# A helical minibinder against a DUF1492 domain-containing protein

The binder covered a helical surface of a DUF1492 domain-containing protein, where a strip of nonpolar side chains ran among charged and polar ones.

Target sequence: MLNQEVEPIKEEGVKVTAKEYLLQIKEQKQNIRKQEEYIQRLRDSLTIAGISYDKERIQSSPDPDKFAKIFGQIDEEEQRLEDMKTRFVNTRVKIINQIHQLAEEKHQNVLYLVYVDDKTLKKASQEMCFSYEYVKELHGAALQAFDLMFPPQSA

Starting binder sequence: SPSARRFLRTMGEIAADLTEMAAAAIKEGSSASLTYARWLIPEIELVIELMEEEIEREARKAQ

In silico complex, binder last:
Amino acid sequence: MLNQEVEPIKEEGVKVTAKEYLLQIKEQKQNIRKQEEYIQRLRDSLTIAGISYDKERIQSSPDPDKFAKIFGQIDEEEQRLEDMKTRFVNTRVKIINQIHQLAEEKHQNVLYLVYVDDKTLKKASQEMCFSYEYVKELHGAALQAFDLMFPPQSA
Amino acid sequence: SPSARRFLRTMGEIAADLTEMAAAAIKEGSSASLTYARWLIPEIELVIELMEEEIEREARKAQ
């Protein structure tokens, strides 16, 4: 269970903690979902009385100039979505590589499950076959190890 | 396109990592290398999906 209220570092433009850095995966996933929903709303606006208009049918729509503009906007927003998804993959691959460099395998596993695989600490503890309380301690130790190995000025 | 360049970079990084893991597994007999390779499988699948979406987008532009 991740706490989002520690964004003051972003507001100050200073250092980013290991936890804040690792949470960027979840933030990017949420932003991607929001962008997908926005594009769907734009596409829904092209459906009138159960008829979906596409580029080939734009001339037969009730307002061809308006529908052409909406198609152009959809194209732009789909390009932005693709850029967001590309960044999301690049971020995940980089973080997986960083996690793998940690010395302790238990640290690697808990950070992967929580931040890359988007598991709660309780779910991670079940998968790792450890008590929830132990995994809470392990998670804190893993974040310290990550922060030591990848301090903000080295990014 | 910027997206195409990023796909190539991402695939290149994954390929380099897998090559290092294969070498480490041979030299050290380490299961950790197999775990890391397994963690990259979902990322490979996502890159493939993004490439398929880019191919479809380019086909629409060719109209």

Both binder helices touched this surface, the second reaching from target Glu78 to Tyr112. All structures and binding effects described here were predicted by computation, not measured. Each variant was made from the incumbent, the best design up to that point, and compared with it.

## 1. Glu53Arg

When Glu53Arg was introduced, predicted binding held steady, and the mutation was not kept. The glutamate had formed a salt bridge with target Lys85, whereas the arginine lay against target Glu82. The bridge was apparently dispensable, or the new contacts made up for it.

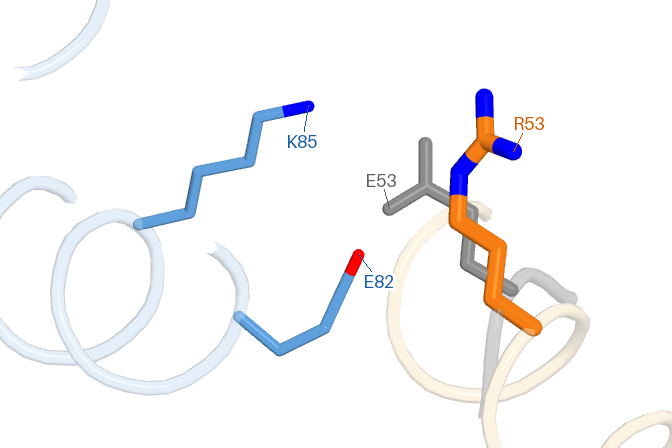
Glu53Arg beside target Glu82 and Lys85, with the old side chain gray, the new one orange and target residues blue. Each close-up shows one of several predicted models, with close polar atoms joined by dashes; only those that persist from model to model count as bonds in the text.

## 2. Trp39Leu

Compared with the incumbent, Trp39Leu produced looser predicted binding and was discarded. The tryptophan had spanned target Ile96, Gln108, Asn109 and Tyr112. With leucine, the binder could not be placed reliably, suggesting that a small branched side chain could not replace the broad indole ring.

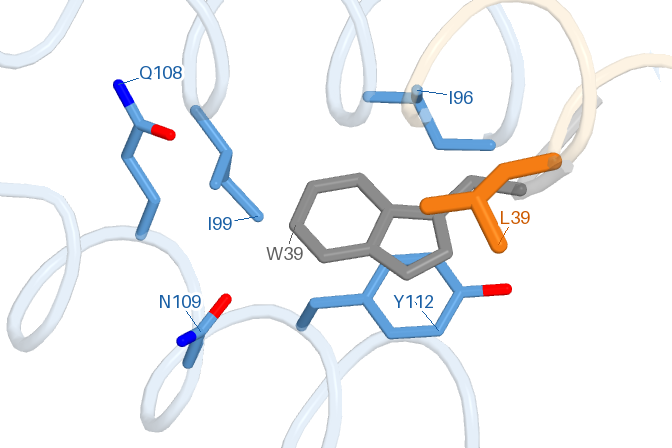
Trp39Leu with target Ile96, Ile99, Gln108, Asn109 and Tyr112.

## 3. Trp39Met

Calculations indicated that Trp39Met disfavored complex formation, so tryptophan stayed. Again no dependable binding geometry emerged. Methionine is more flexible than leucine, but neither offers a large, flat face, which this patch probably required.

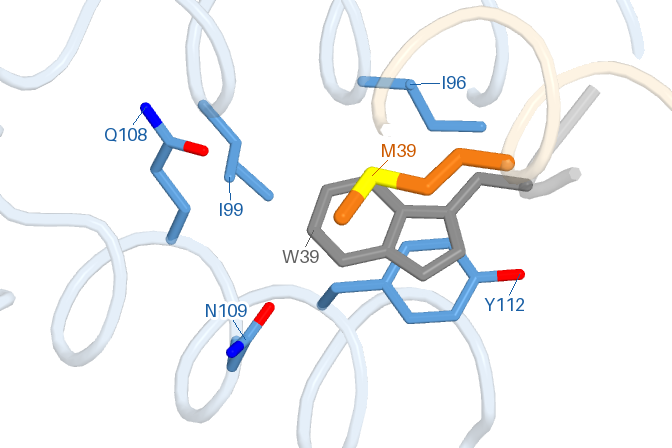
Trp39Met with target Ile96, Ile99, Gln108, Asn109 and Tyr112.

## 4. Val47Ile

Following Val47Ile, the binder was predicted to hold the target more tightly, and it became the incumbent. Valine had only grazed target Val89, while isoleucine, one carbon larger, settled against it and plausibly filled a nonpolar gap. Binder Thr10 also reached target Val93, and binder Phe7 left target Glu82.

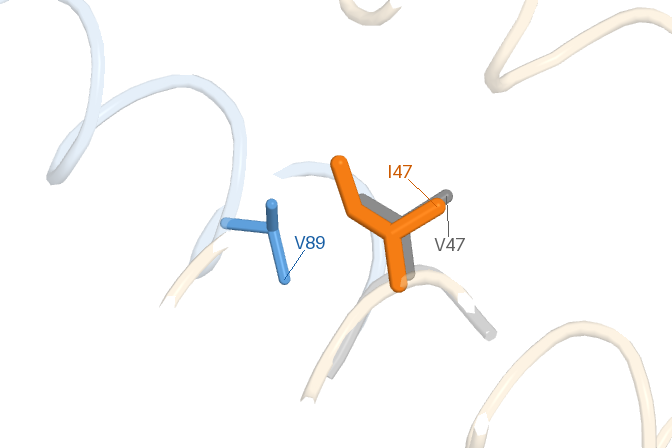
Val47Ile with target Val89.

## 5. Leu50Phe

Introducing Leu50Phe tightened modelled binding, and the mutation was carried forward. Leucine had touched only target Lys85; phenylalanine kept that contact and added Phe88 and Val89. The ring probably covered more of the nonpolar strip, although binder Thr10 lost its contact with target Val93.

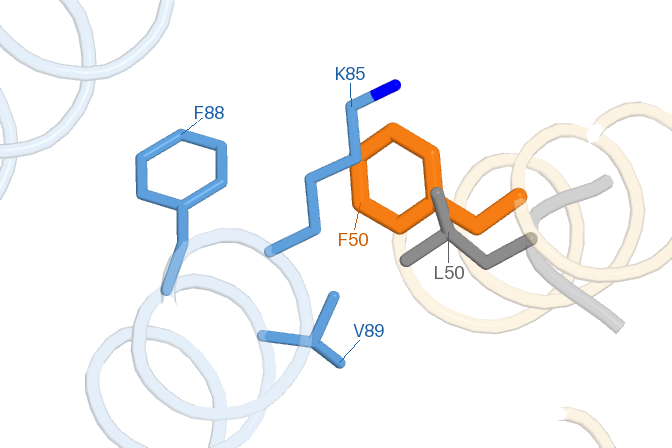
Leu50Phe with target Lys85, Phe88 and Val89.

## 6. Phe7Tyr

Relative to the incumbent, Phe7Tyr produced tighter computed binding and was adopted. This first-helix phenylalanine had rested on target Thr86 and Val89, but tyrosine retained only Thr86. Binder Arg6 gained contact with that threonine, while binder Arg57 lost a salt bridge to target Glu78. These mixed changes did not explain the gain.

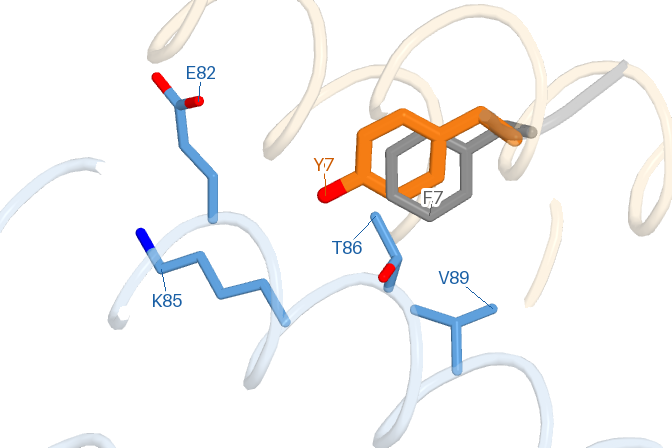
Phe7Tyr with target Glu82, Lys85, Thr86 and Val89.

## 7. Phe50Trp

Phe50Trp was calculated to disfavor complex formation and was dropped. Tryptophan met target Lys85, Phe88 and Val89, just as phenylalanine had. However, binder Tyr7 lost target Thr86 and binder Leu46 lost target Val89, so the bulkier ring may have disturbed the surrounding fit.

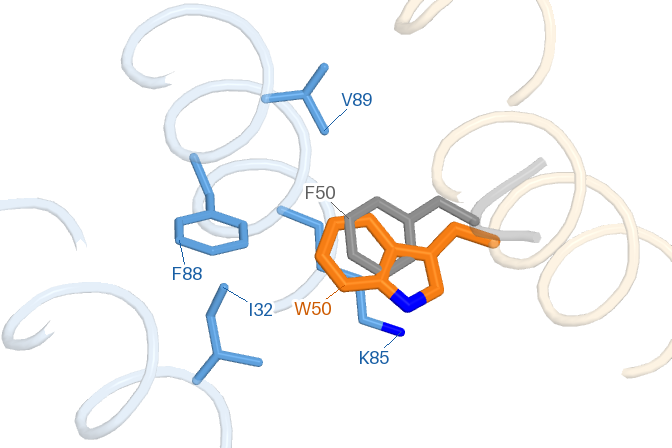
Phe50Trp with target Ile32, Lys85, Phe88 and Val89.

## 8. Thr35Lys

After Thr35Lys, the binder was expected to bind about as tightly as the incumbent, which remained in place. Threonine had no lasting target contact, whereas lysine formed a salt bridge with target Glu105 and hydrogen bonds with Gln108 and Asn109. The cost of desolvating and ordering a flexible side chain may have cancelled their benefit.

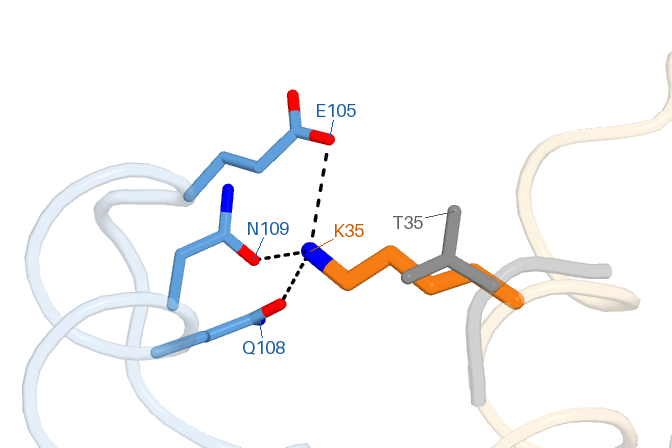
Thr35Lys with target Glu105, Gln108 and Asn109.

## 9. Glu54Lys

With Glu54Lys introduced, predicted binding stayed level, and the variant was set aside. The glutamate had lain against target Glu82 despite their shared negative charge. Lysine preserved the contact and made a salt bridge, but the better pairing apparently counted for little, perhaps because water screened both charges.

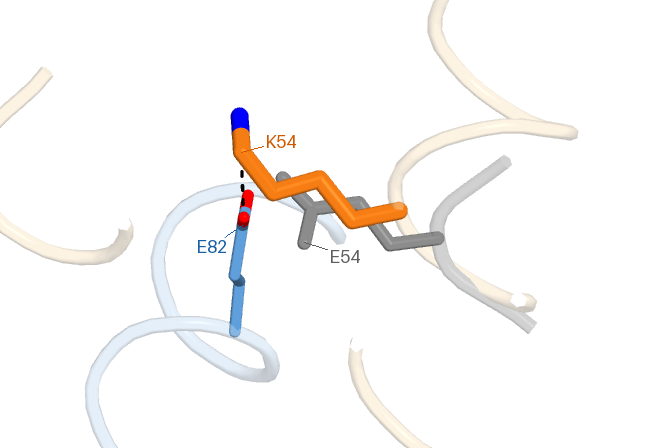
Glu54Lys with target Glu82.

## 10. Glu43Arg

Against the incumbent, Glu43Arg produced far looser predicted binding and was rejected. The glutamate had nestled among target Arg92, Val93 and Ile96, forming a salt bridge with Arg92. The variant had no trustworthy bound arrangement, most likely because attraction had become repulsion in the middle of the interface.

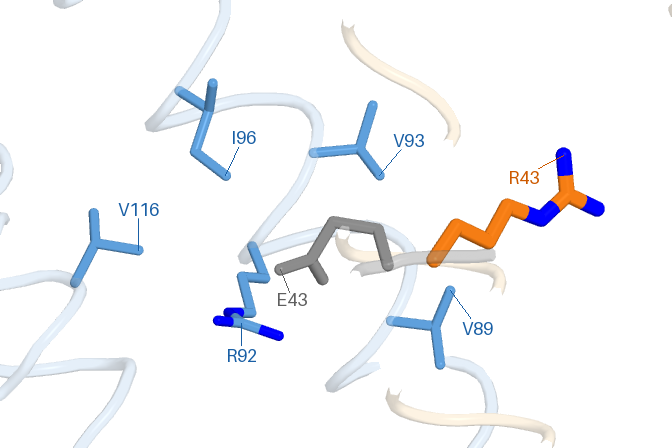
Glu43Arg with target Val89, Arg92, Val93, Ile96 and Val116.

## 11. Glu54Ile

Calculations indicated that Glu54Ile was neutral toward complex formation, and it was not retained. Isoleucine still touched target Glu82, without the glutamate's like charge. Elsewhere, binder Ser3 gained a hydrogen bond to that residue and binder Arg6 lost a salt bridge to target Asp83. The apparent repulsion again seemed to cost little.

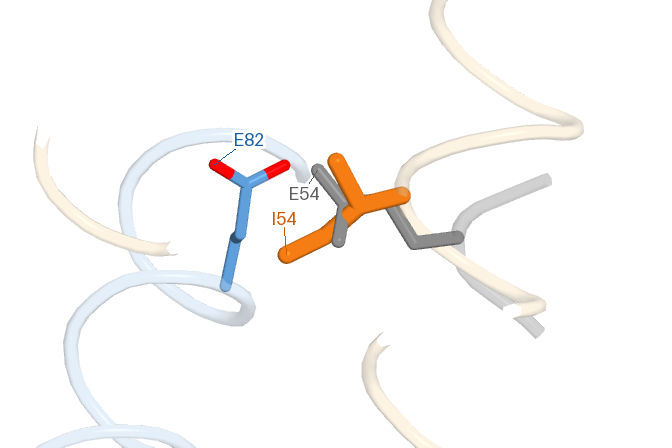
Glu54Ile with target Glu82.

## 12. Glu58Asp

Following Glu58Asp, modelled binding was about as tight as before, so the incumbent stood. Neither acid made persistent contact with the target, which probably explained the indifference. Binder Tyr7 gained contact with target Val89, while binder Leu40 parted from target Ile96.

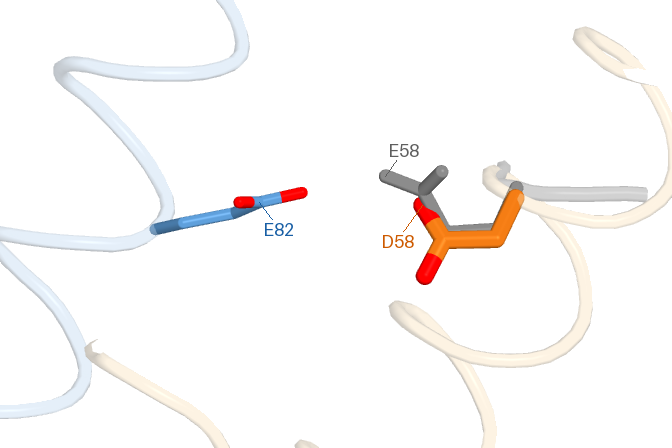
Glu58Asp with target Glu82.

## 13. Tyr36Phe

When Tyr36Phe was introduced, predicted binding became much tighter, and the variant took over as incumbent. Tyrosine had contacted target Ile96, Asn97 and His100, with a hydrogen bond to Asn97. Phenylalanine kept only Ile96 and His100, so the hydroxyl may have cost more to desolvate than its bond repaid.

The first helix also changed partners: binder Ser3 met target Gln79 and Glu82, binder Tyr7 moved from target Thr86 to Glu82, and binder Arg6 lost target Asp83 and Thr86. The binder may have seated differently, though the contacts alone did not account for so large a gain.

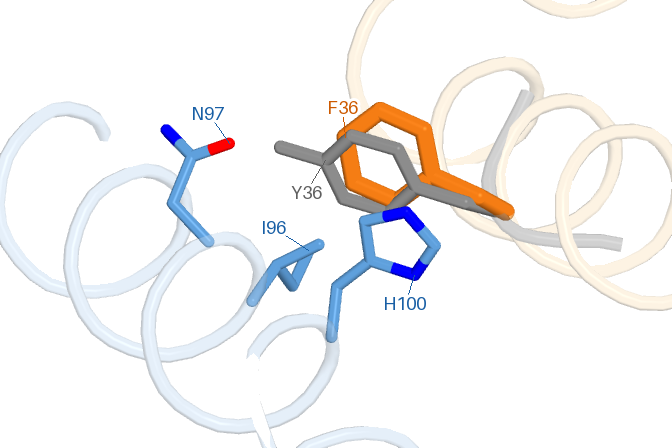
Tyr36Phe with target Ile96, Asn97 and His100.

## 14. Ile14Thr

Compared with the incumbent, Ile14Thr gave equivalent computed binding and was not adopted. Isoleucine had leaned on target Val89, whereas the smaller, polar threonine only brushed Val89 and Asn90. Binder Leu46 gained contact with target Phe88, possibly offsetting the loss.

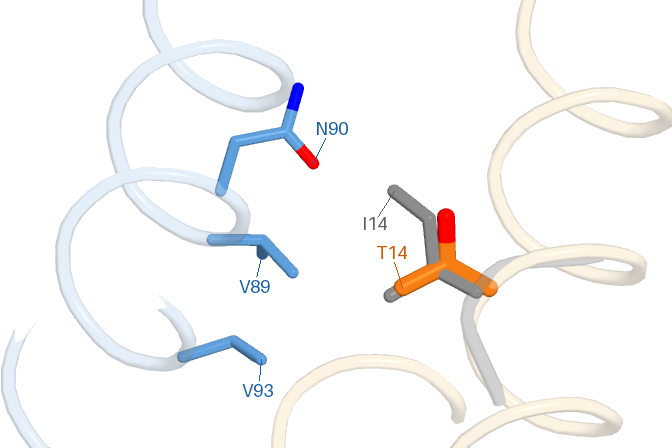
Ile14Thr with target Val89, Asn90 and Val93.

## 15. Arg57Glu

Arg57Glu was calculated to be neutral toward complex formation, and arginine stayed. It had touched target Glu78 while lying near the positive Lys85. Glutamate instead formed a salt bridge with target Arg43 but approached the negative Glu78, and binder Lys61 lost its bridge to target Asp75. This mixed surface seemed to offer either charge a similar compromise.

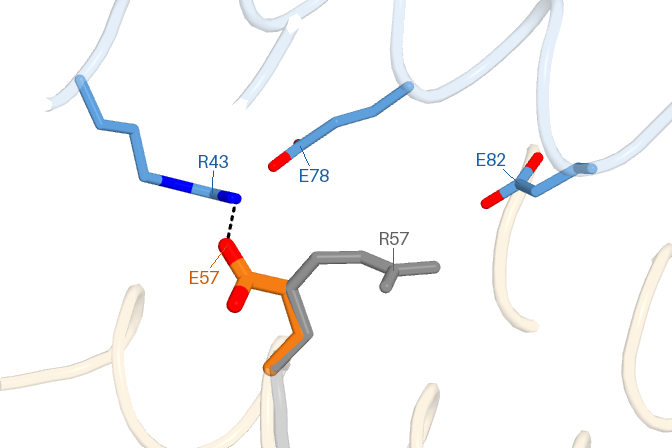
Arg57Glu with target Arg43, Glu78 and Glu82.

## 16. Glu54Asn

After Glu54Asn, the binder was predicted to bind about as tightly as the incumbent, which was retained. Asparagine replaced the like-charge contact with a hydrogen bond to target Glu82. Acidic, basic, nonpolar and neutral polar residues had thus fared alike, suggesting that this position contributed little.

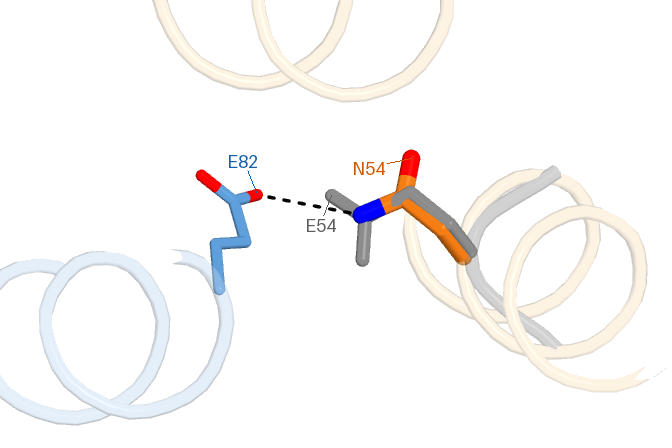
Glu54Asn with target Glu82.

## The resulting design and the target's preferences

The best design combined Phe7Tyr, Tyr36Phe, Val47Ile and Leu50Phe. Its interface was modelled with confidence, and its predicted binding was far better than that of the starting design.

Final binder sequence: SPSARRYLRTMGEIAADLTEMAAAAIKEGSSASLTFARWLIPEIELIIEFMEEEIEREARKAQ

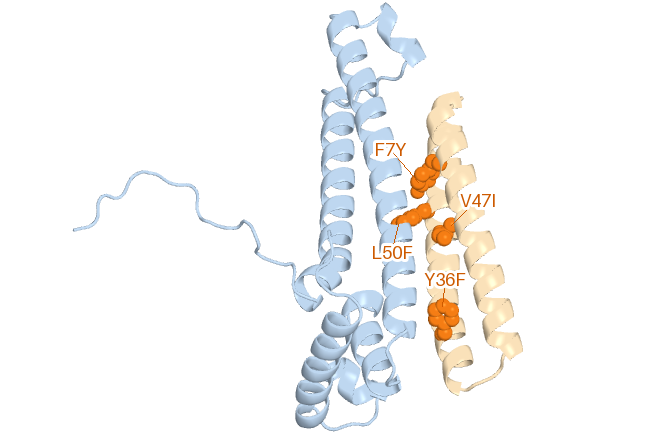
The whole final complex, with the target pale blue, the binder pale orange and the side chains that differ from the start as orange spheres.

The predictions favored an interface carried mainly by the binder's second helix. Two original residues appeared important: Trp39, spread across target Ile96, Ile99, Gln108, Asn109 and Tyr112, and Glu43, paired with target Arg92. Around them, the models preferred closely fitted nonpolar side chains: Phe36 against target Ile96 and His100, Ile47 against target Val89, and Phe50 across target Lys85, Phe88 and Val89. On the first helix, they preferred tyrosine to phenylalanine at position 7, for unclear reasons.

The predictions argued against leucine or methionine at binder position 39, tryptophan at 50, tyrosine at 36 and arginine at 43. New polar bonds or altered charges at 35, 53, 54 and 57 brought no computed advantage. Overall, they favored preserving the central salt bridge and the tryptophan, then matching side-chain size and shape to the target's nonpolar strip.